# Designing a minibinder against a spirochaete HPr

A histidine on a loop is the signature of HPr, the small protein that uses this residue to relay phosphate in the bacterial phosphotransferase system. Our target was an HPr family protein from Spirochaetaceae, and the site included that histidine and the helices beside it.

Target sequence: MITRELTVTNPKGIHVRPSGLLYKAALKHQSRIVLSKNGQQADCREIVMILALGAQQGDIITLQVEGPDEVEAAAEIEEIFSLNFMDTD

Starting minibinder, 92 residues: SRFETLDQLADVLRQILRAARSNPQIARTFRRLARSQRKYFIKALKAEDEGDDGNPELDRELRGLIREFQDAMRSLRRNFGVDFENEDLRFN

Here is the predicted structure of the unmutated complex.
């Protein structure tokens, strides 16, 4: 199991399009991908739960990844965060 | 846009989730609305990936989803006193 703390740096936070990116990443992998904020958890295969986190710029999100491809899956999620969810607007 | 509307609906869901922590009937409403939004959201994402996101059926379905949320918000306010912020749901 891989555990990381990631910071939301994009101005709009984890809104609809970032949630879609995280959801699509989760579908590529066999591992379970969970994001947590203040005790609220979101399995990234449940796209509405990602939205329900209400993560905003500056929030610290706990990433937990467990499974056969957890290294690759965690790296993809970390990259999505580092690229500000490719959110150019 | 439909994705901006989905963001507004997500804000409503977050407010309902907070209220649901103390009331199982509110939790039931949360789960129903979350399932409805998930179904639409996945369909909208797939349509965008396939270049079919101009389909007017998607707009009609979103307007139906908005009505479902609005009806639930009125019921929760009336029956449980839930107070909603930024409740103006819009889709052009």
């Amino acid at each position: 199991m891989i555990t990381r703390e990631l910071t939301v740096t994009n101005p709009k936070g984890i809104h609809v399009r970032p949630s879609g990116l995280l959801y699509k990443a989760a579908l590529k992998h066999q591992s379970r991908i969970v994001l947590s904020k203040n005790g609220q958890q979101a399995d990234c295969r449940e796209i509405v739960m990602i939205l329900a986190l209400g993560a905003q710029q500056g929030d610290i999100i706990t990433l937990q990844v467990e499974g056969p491809d957890e290294v690759e899956a965690a790296a993809e999620i970390e990259e999505i965060f580092s690229l500000n969810f490719m959110d150019t607007d | 846009s439909r994705f901006e509307t989905l963001d507004q609906l997500a804000d409503v869901l977050r407010q309902i989730l907070r209220a649901a922590r103390s009331n199982p009937q509110i939790a039931r409403t949360f789960r129903r609305l979350a399932r409805s939004q998930r179904k639409y959201f996945i369909k909208a994402l797939k349509a965008e990936d396939e270049g079919d996101d101009g389909n007017p059926e998607l707009d009609r379905e979103l307007r139906g989803l908005i009505r479902e949320f609005q009806d639930a918000m009125r019921s929760l306010r009336r029956n449980f006193g839930v107070d909603f912020e930024n409740e103006d749901l819009r889709f052009n």

The binder faced the site with its first two helices. In each trial, a script made changes to the best design so far, the incumbent, and the variant was compared with it. All structures and binding effects here were computed, and none was measured in an experiment.

## Trial 1

Leu6Glu in the binder's first helix, with Phe41Leu and Glu48Lys in its second, was predicted to impair binding severely. The model could not place the variant reliably. Binder Leu6 and Phe41 had rested against target Val16, and binder Glu48 had formed a salt bridge with target Arg17. A charge beside the valine or a lysine facing the arginine could have been costly, but neither was isolated.

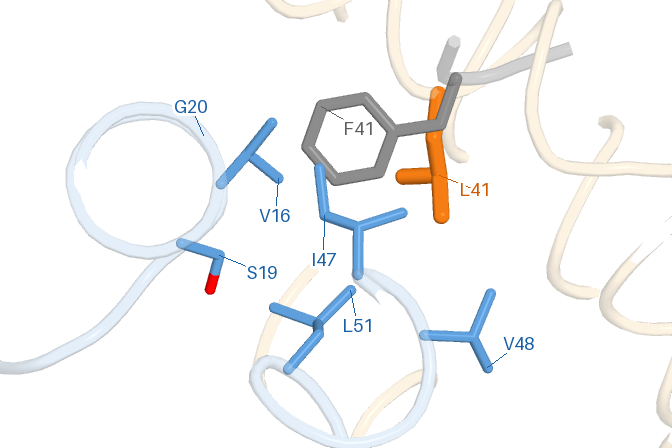
Phe41Leu near target Val16, Ser19, Ile47 and Leu51, with the old side chain gray, the new one orange and target residues blue. Only one of the repeated predictions is pictured each time, with dashes for its possible hydrogen bonds; the description keeps to bonds found in a majority of the models.

## Trial 2

With Arg38Tyr in the second helix, the modelled interaction got much weaker. The arginine had paired with target Glu46, hydrogen-bonded to the target's Arg45 backbone and touched its Val48. Tyrosine lay against target Tyr23 and Ile47 instead, and binder Arg14 lost its packing against target Ala52 and Gly54. The ring may have unsettled the wider interface.

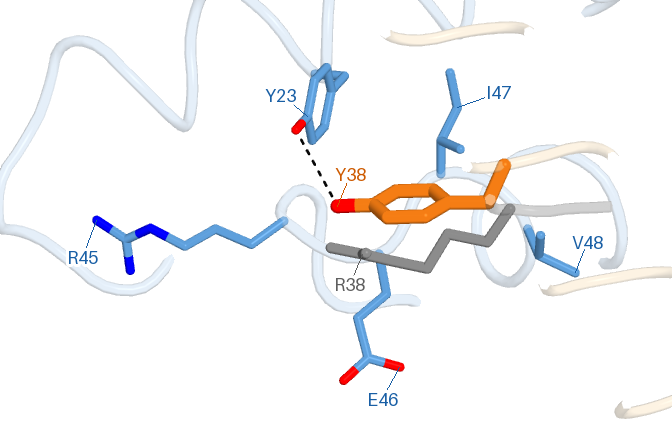
Arg38Tyr with target Tyr23, Arg45, Glu46, Ile47 and Val48.

## Trial 3

Leu13Ser, in the first helix, left predicted binding about the same. The leucine had only grazed target Val48, so little was lost when serine made no lasting contact. The change was not kept.

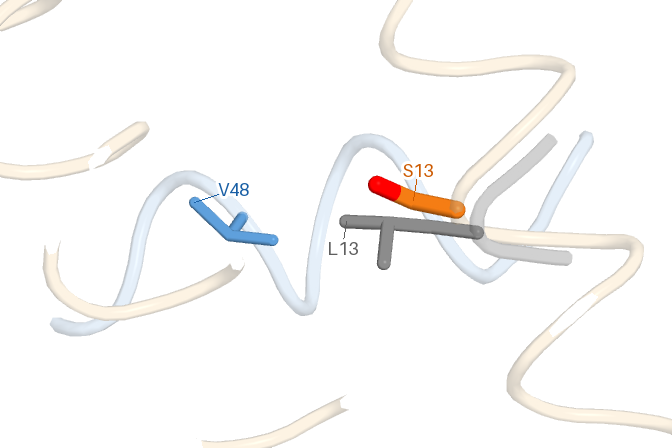
Leu13Ser beside target Val48.

## Trial 4

Phe41Val, in the second helix, was predicted to improve binding. Phenylalanine had pressed against target Val16, Ser19, Ile47 and Leu51, whereas valine merely brushed Val16 and Ile47. Elsewhere, binder Asp7 gained a hydrogen bond to the signature histidine, target His15. Perhaps the smaller side chain let the helices settle more comfortably. This variant became the incumbent.

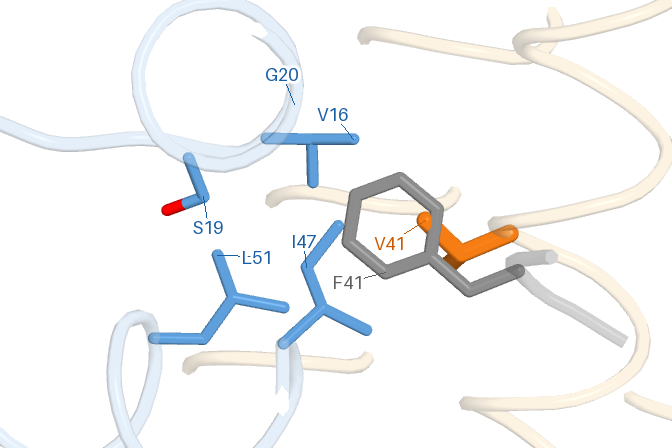
Phe41Val with target Val16, Ser19, Ile47 and Leu51.

## Trial 5

Leu9Ile in the first helix, Arg38Gln in the second and Glu87Ala in a loop were together predicted to boost binding. In the incumbent, binder Arg38 had simply leaned on target Val48. Glutamine nestled against target Ile47 and Val48 and hydrogen-bonded to their backbone, a good use for a neutral amide. Binder positions 9 and 87 had no steady target contact before or after, making glutamine the plausible, though unproven, contributor. All three changes were carried forward.

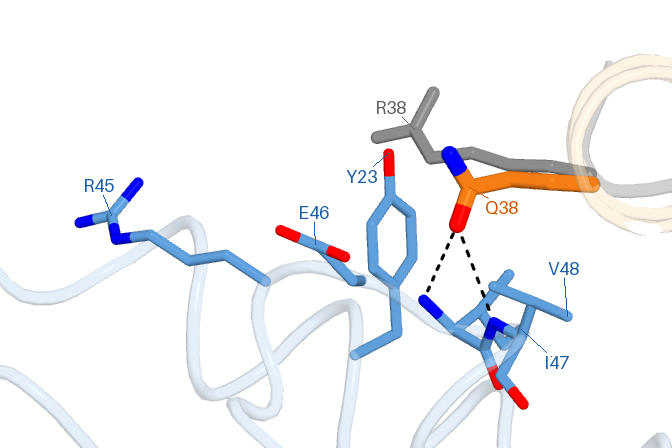
Arg38Gln with target Glu46, Ile47 and Val48.

## Trial 6

The variant with Leu17Ser in the first helix and Gln38Trp in the second was far less likely to bind, by the model. Tryptophan still covered target Ile47 and Val48 but lacked glutamine's backbone hydrogen bonds. Serine gave up the leucine's faint contact with target Gln40 and Ala52, and binder Arg14 again lost packing. The result echoed the earlier tyrosine, although the serine may have contributed.

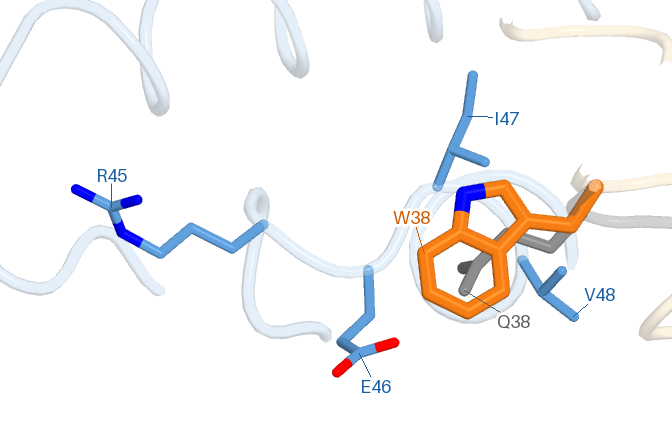
Gln38Trp beside target Ile47 and Val48.

## Trial 7

Phe3Tyr, Arg14Ala and Arg21Ile, all in the first helix, were predicted to diminish binding sharply. Tyrosine lay against target Val16 and Arg17, as phenylalanine had. The other changes removed hydrogen bonds, from binder Arg14 to the backbone of target Leu51 and from binder Arg21 to target Gln40. Their hydrophobic replacements could not supply such bonds, which may explain the loss.

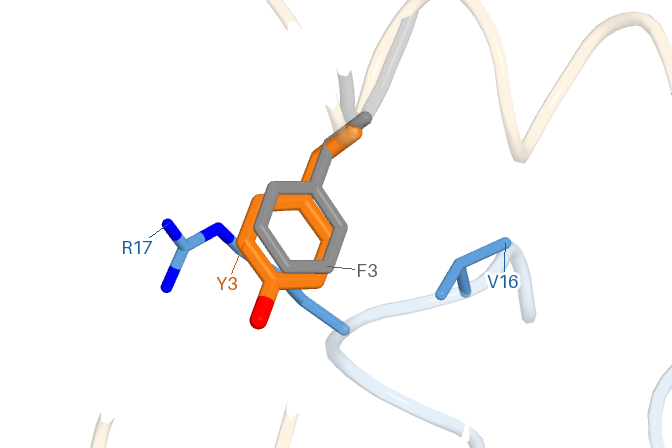
Phe3Tyr with target Val16 and Arg17.

## Trial 8

Arg14Ala alone was predicted to impair binding, though less than the triple change. The long arginine had reached from the first helix to the backbone of target Leu51 while lying against target Ala52 and Gly54. Alanine made no lasting contact, suggesting that reach and a hydrogen-bond donor mattered here.

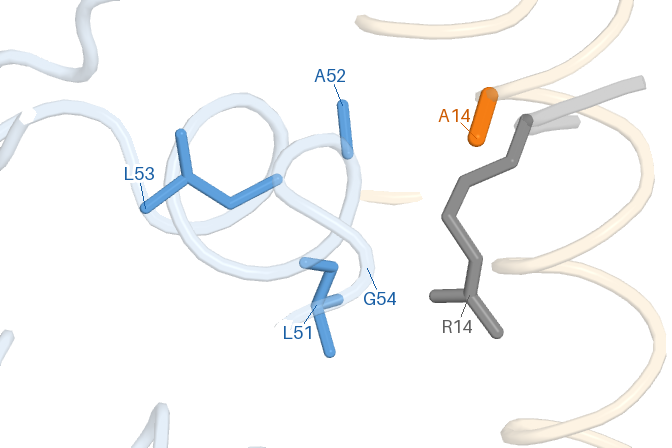
Arg14Ala with target Leu51, Ala52 and Gly54.

## Trial 9

Carrying Ala10Arg in the first helix and Gln37Arg in the second, the binder was predicted to bind far worse. No reliable bound arrangement emerged. Binder Ala10 had sat against target Leu51, and binder Gln37 had skimmed target Val48 and Leu51. Long, charged side chains probably suited this hydrophobic patch poorly, though either change could have been responsible.

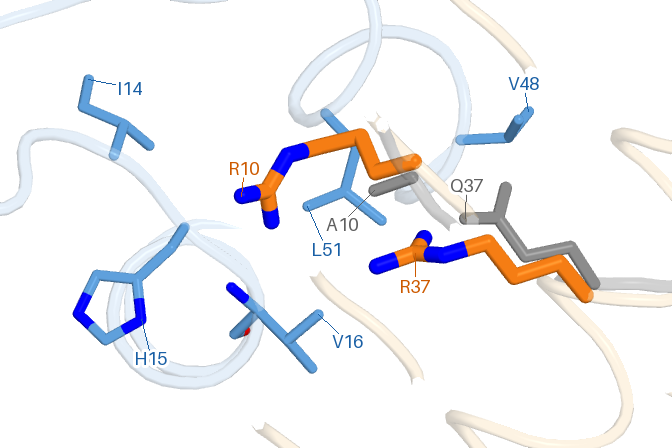
Ala10Arg and Gln37Arg, laid onto the earlier design's pose, near target Val16, Val48 and Leu51.

## Trial 10

Asp11Asn, in the first helix, made little difference to predicted binding. Neither side chain engaged the target steadily, so removing the charge disturbed no pairing with it. The incumbent stayed.

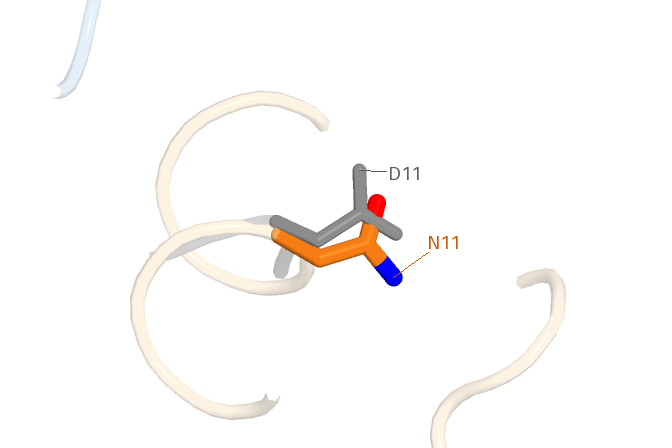
Asp11Asn, with no target residue close enough to draw.

## Trial 11

The modelled interaction became far weaker with Leu45Thr and Asp49Glu in the second helix. Threonine settled against target Gly20, which leucine had only brushed, and glutamate preserved the salt bridge to target Lys24. Those local contacts did not explain the result. On the other helix, however, binder Arg14 lost both its backbone hydrogen bond and its packing, hinting that the binder had shifted.

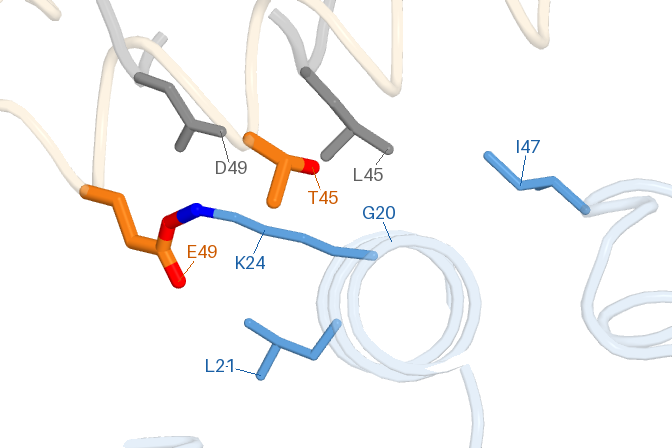
Leu45Thr and Asp49Glu with target Gly20, Leu21, Lys24 and Ile47.

## Trial 12

Phe3Leu in the first helix and Ala34Ile in the second left the modelled interaction essentially unchanged. Leucine made lighter contact with target Val16 and Arg17 than phenylalanine had, while isoleucine met target Val48 more fully than alanine. The effects may have cancelled, and neither change was kept.

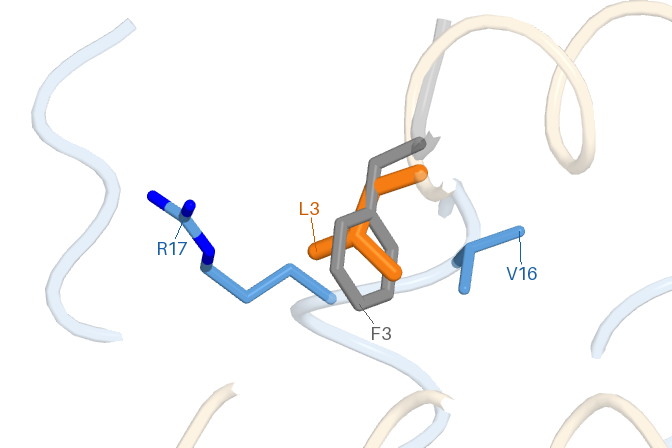
Phe3Leu beside target Val16 and Arg17.

## Trial 13

With Glu48Asp in the second helix, the design was predicted to bind about as well as before. The shorter acid still formed the salt bridge to target Arg17, so exact length seemed unimportant. The incumbent retained its glutamate.

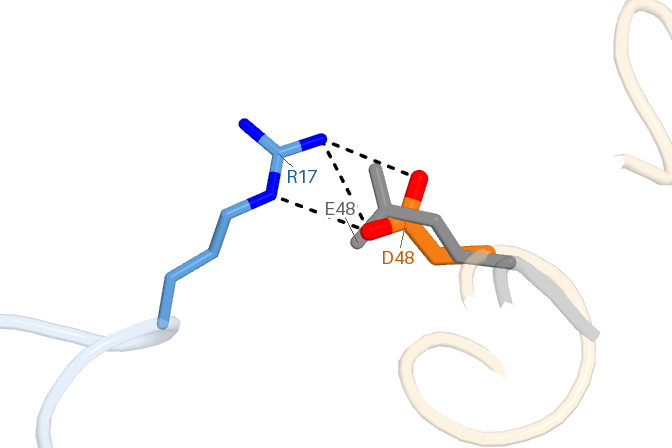
Glu48Asp with target Arg17.

## Trial 14

Ile42Met, Leu45Val and Glu48Lys, all in the second helix, made binding much less likely, by the model. Methionine kept isoleucine's contact with target Tyr23 but traded target Ile47 for Lys24, and valine sat against target Gly20 and Leu21. Lysine replaced the salt bridge with a positive charge close to target Arg17. Repulsion was an obvious suspect, but it was not isolated, and binder Arg14 also lost packing.

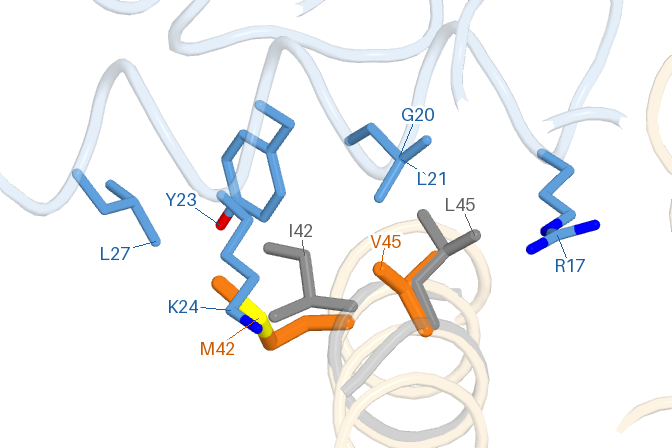
Ile42Met and Leu45Val, with the old binder laid onto the new pose, near target Gly20, Leu21, Tyr23 and Lys24.

## Trial 15

The modelled interaction got stronger with Leu17Lys in the first helix and Gln37Met in the second. Binder Leu17 had hardly reached target Gln40 and Ala52. Lysine hydrogen-bonded to Gln40 and the Ala52 backbone while lying against Ala52, using both its amino tip and its hydrocarbon stem. Methionine only skimmed target Leu51, so lysine looked the likelier contributor, though it was not tested alone. Both changes entered the incumbent.

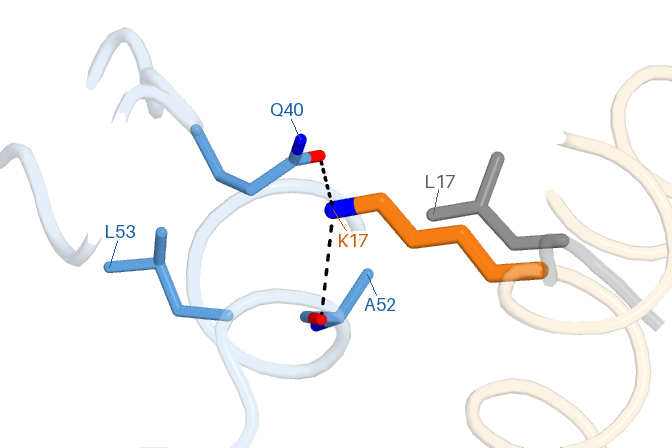
Leu17Lys with target Gln40, Ala52 and Leu53.

## Trial 16

Met37Tyr, Leu45Val and Glu48Asp, all in the second helix, were predicted to diminish binding greatly. Tyrosine pressed more fully against target Leu51, valine met target Gly20 and Lys24, and aspartate kept the salt bridge to target Arg17. Meanwhile, binder Arg14 lost packing and binder Lys17 lost its bond to target Gln40. Since the aspartate had been tolerated alone, suspicion fell on the tyrosine or valine.

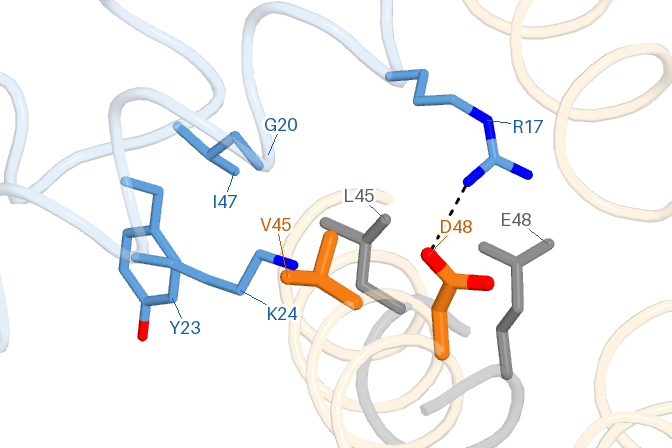
Leu45Val and Glu48Asp with target Arg17, Gly20, Lys24 and Ile47.

## Trial 17

Arg21Lys, in the first helix, had no clear effect on predicted binding. By now the arginine only grazed target Gln40, so lysine's lack of steady contact apparently cost little. The change was not adopted.

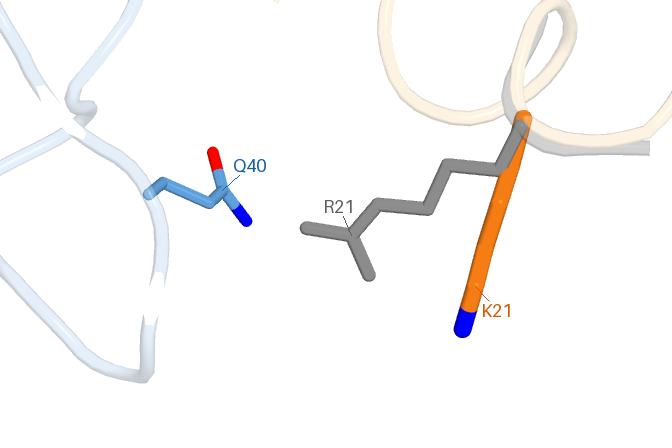
Arg21Lys near target Gln40.

## Trial 18

With Ala10Pro in the first helix, the variant was predicted to bind worse. Proline made fuller contact with target Leu51 than alanine had, so lost packing was not the explanation. Proline lacks the backbone hydrogen-bond donor a helix needs, and may have strained this one. The incumbent stood.

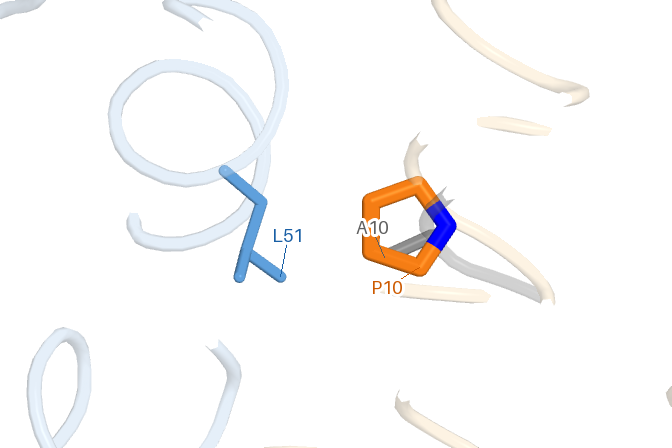
Ala10Pro beside target Leu51.

## What this target wants

The best design came from trial 15 and carried Leu9Ile, Leu17Lys, Gln37Met, Arg38Gln, Phe41Val and Glu87Ala. It had a confidently modelled interface and was predicted to bind far better than the start.

Final sequence: SRFETLDQIADVLRQIKRAARSNPQIARTFRRLARSMQKYVIKALKAEDEGDDGNPELDRELRGLIREFQDAMRSLRRNFGVDFENADLRFN

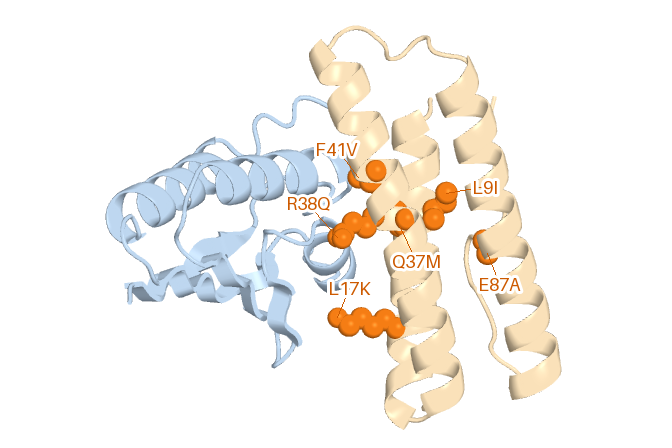
The final complex, with the target pale blue, the binder pale orange and side chains that differ from the start as orange spheres.

The predictions favored polar side chains able to reach the target's backbone: binder Arg14 at target Leu51, binder Lys17 at target Ala52, and binder Gln38 at target Ile47 and Val48. Binder Asp7 likewise bonded to target His15 and the Val16 backbone. The acids at binder positions 48 and 49 complemented target Arg17 and Lys24, with either length serving at 48.

For hydrophobic packing, the favored design set binder Phe3 and Leu6 against target Val16, binder Ala34 against target Val48, and binder Val41 and Ile42 against target Ile47. Valine was preferred over phenylalanine at binder position 41, despite touching less.

The predictions argued against aromatic rings at binder position 38, proline at 10 and trimming Arg14 to alanine. With less certainty, since these changes came in groups, they also disfavored new charges by the hydrophobic patch, lysine opposite target Arg17, and threonine or valine in place of binder Leu45.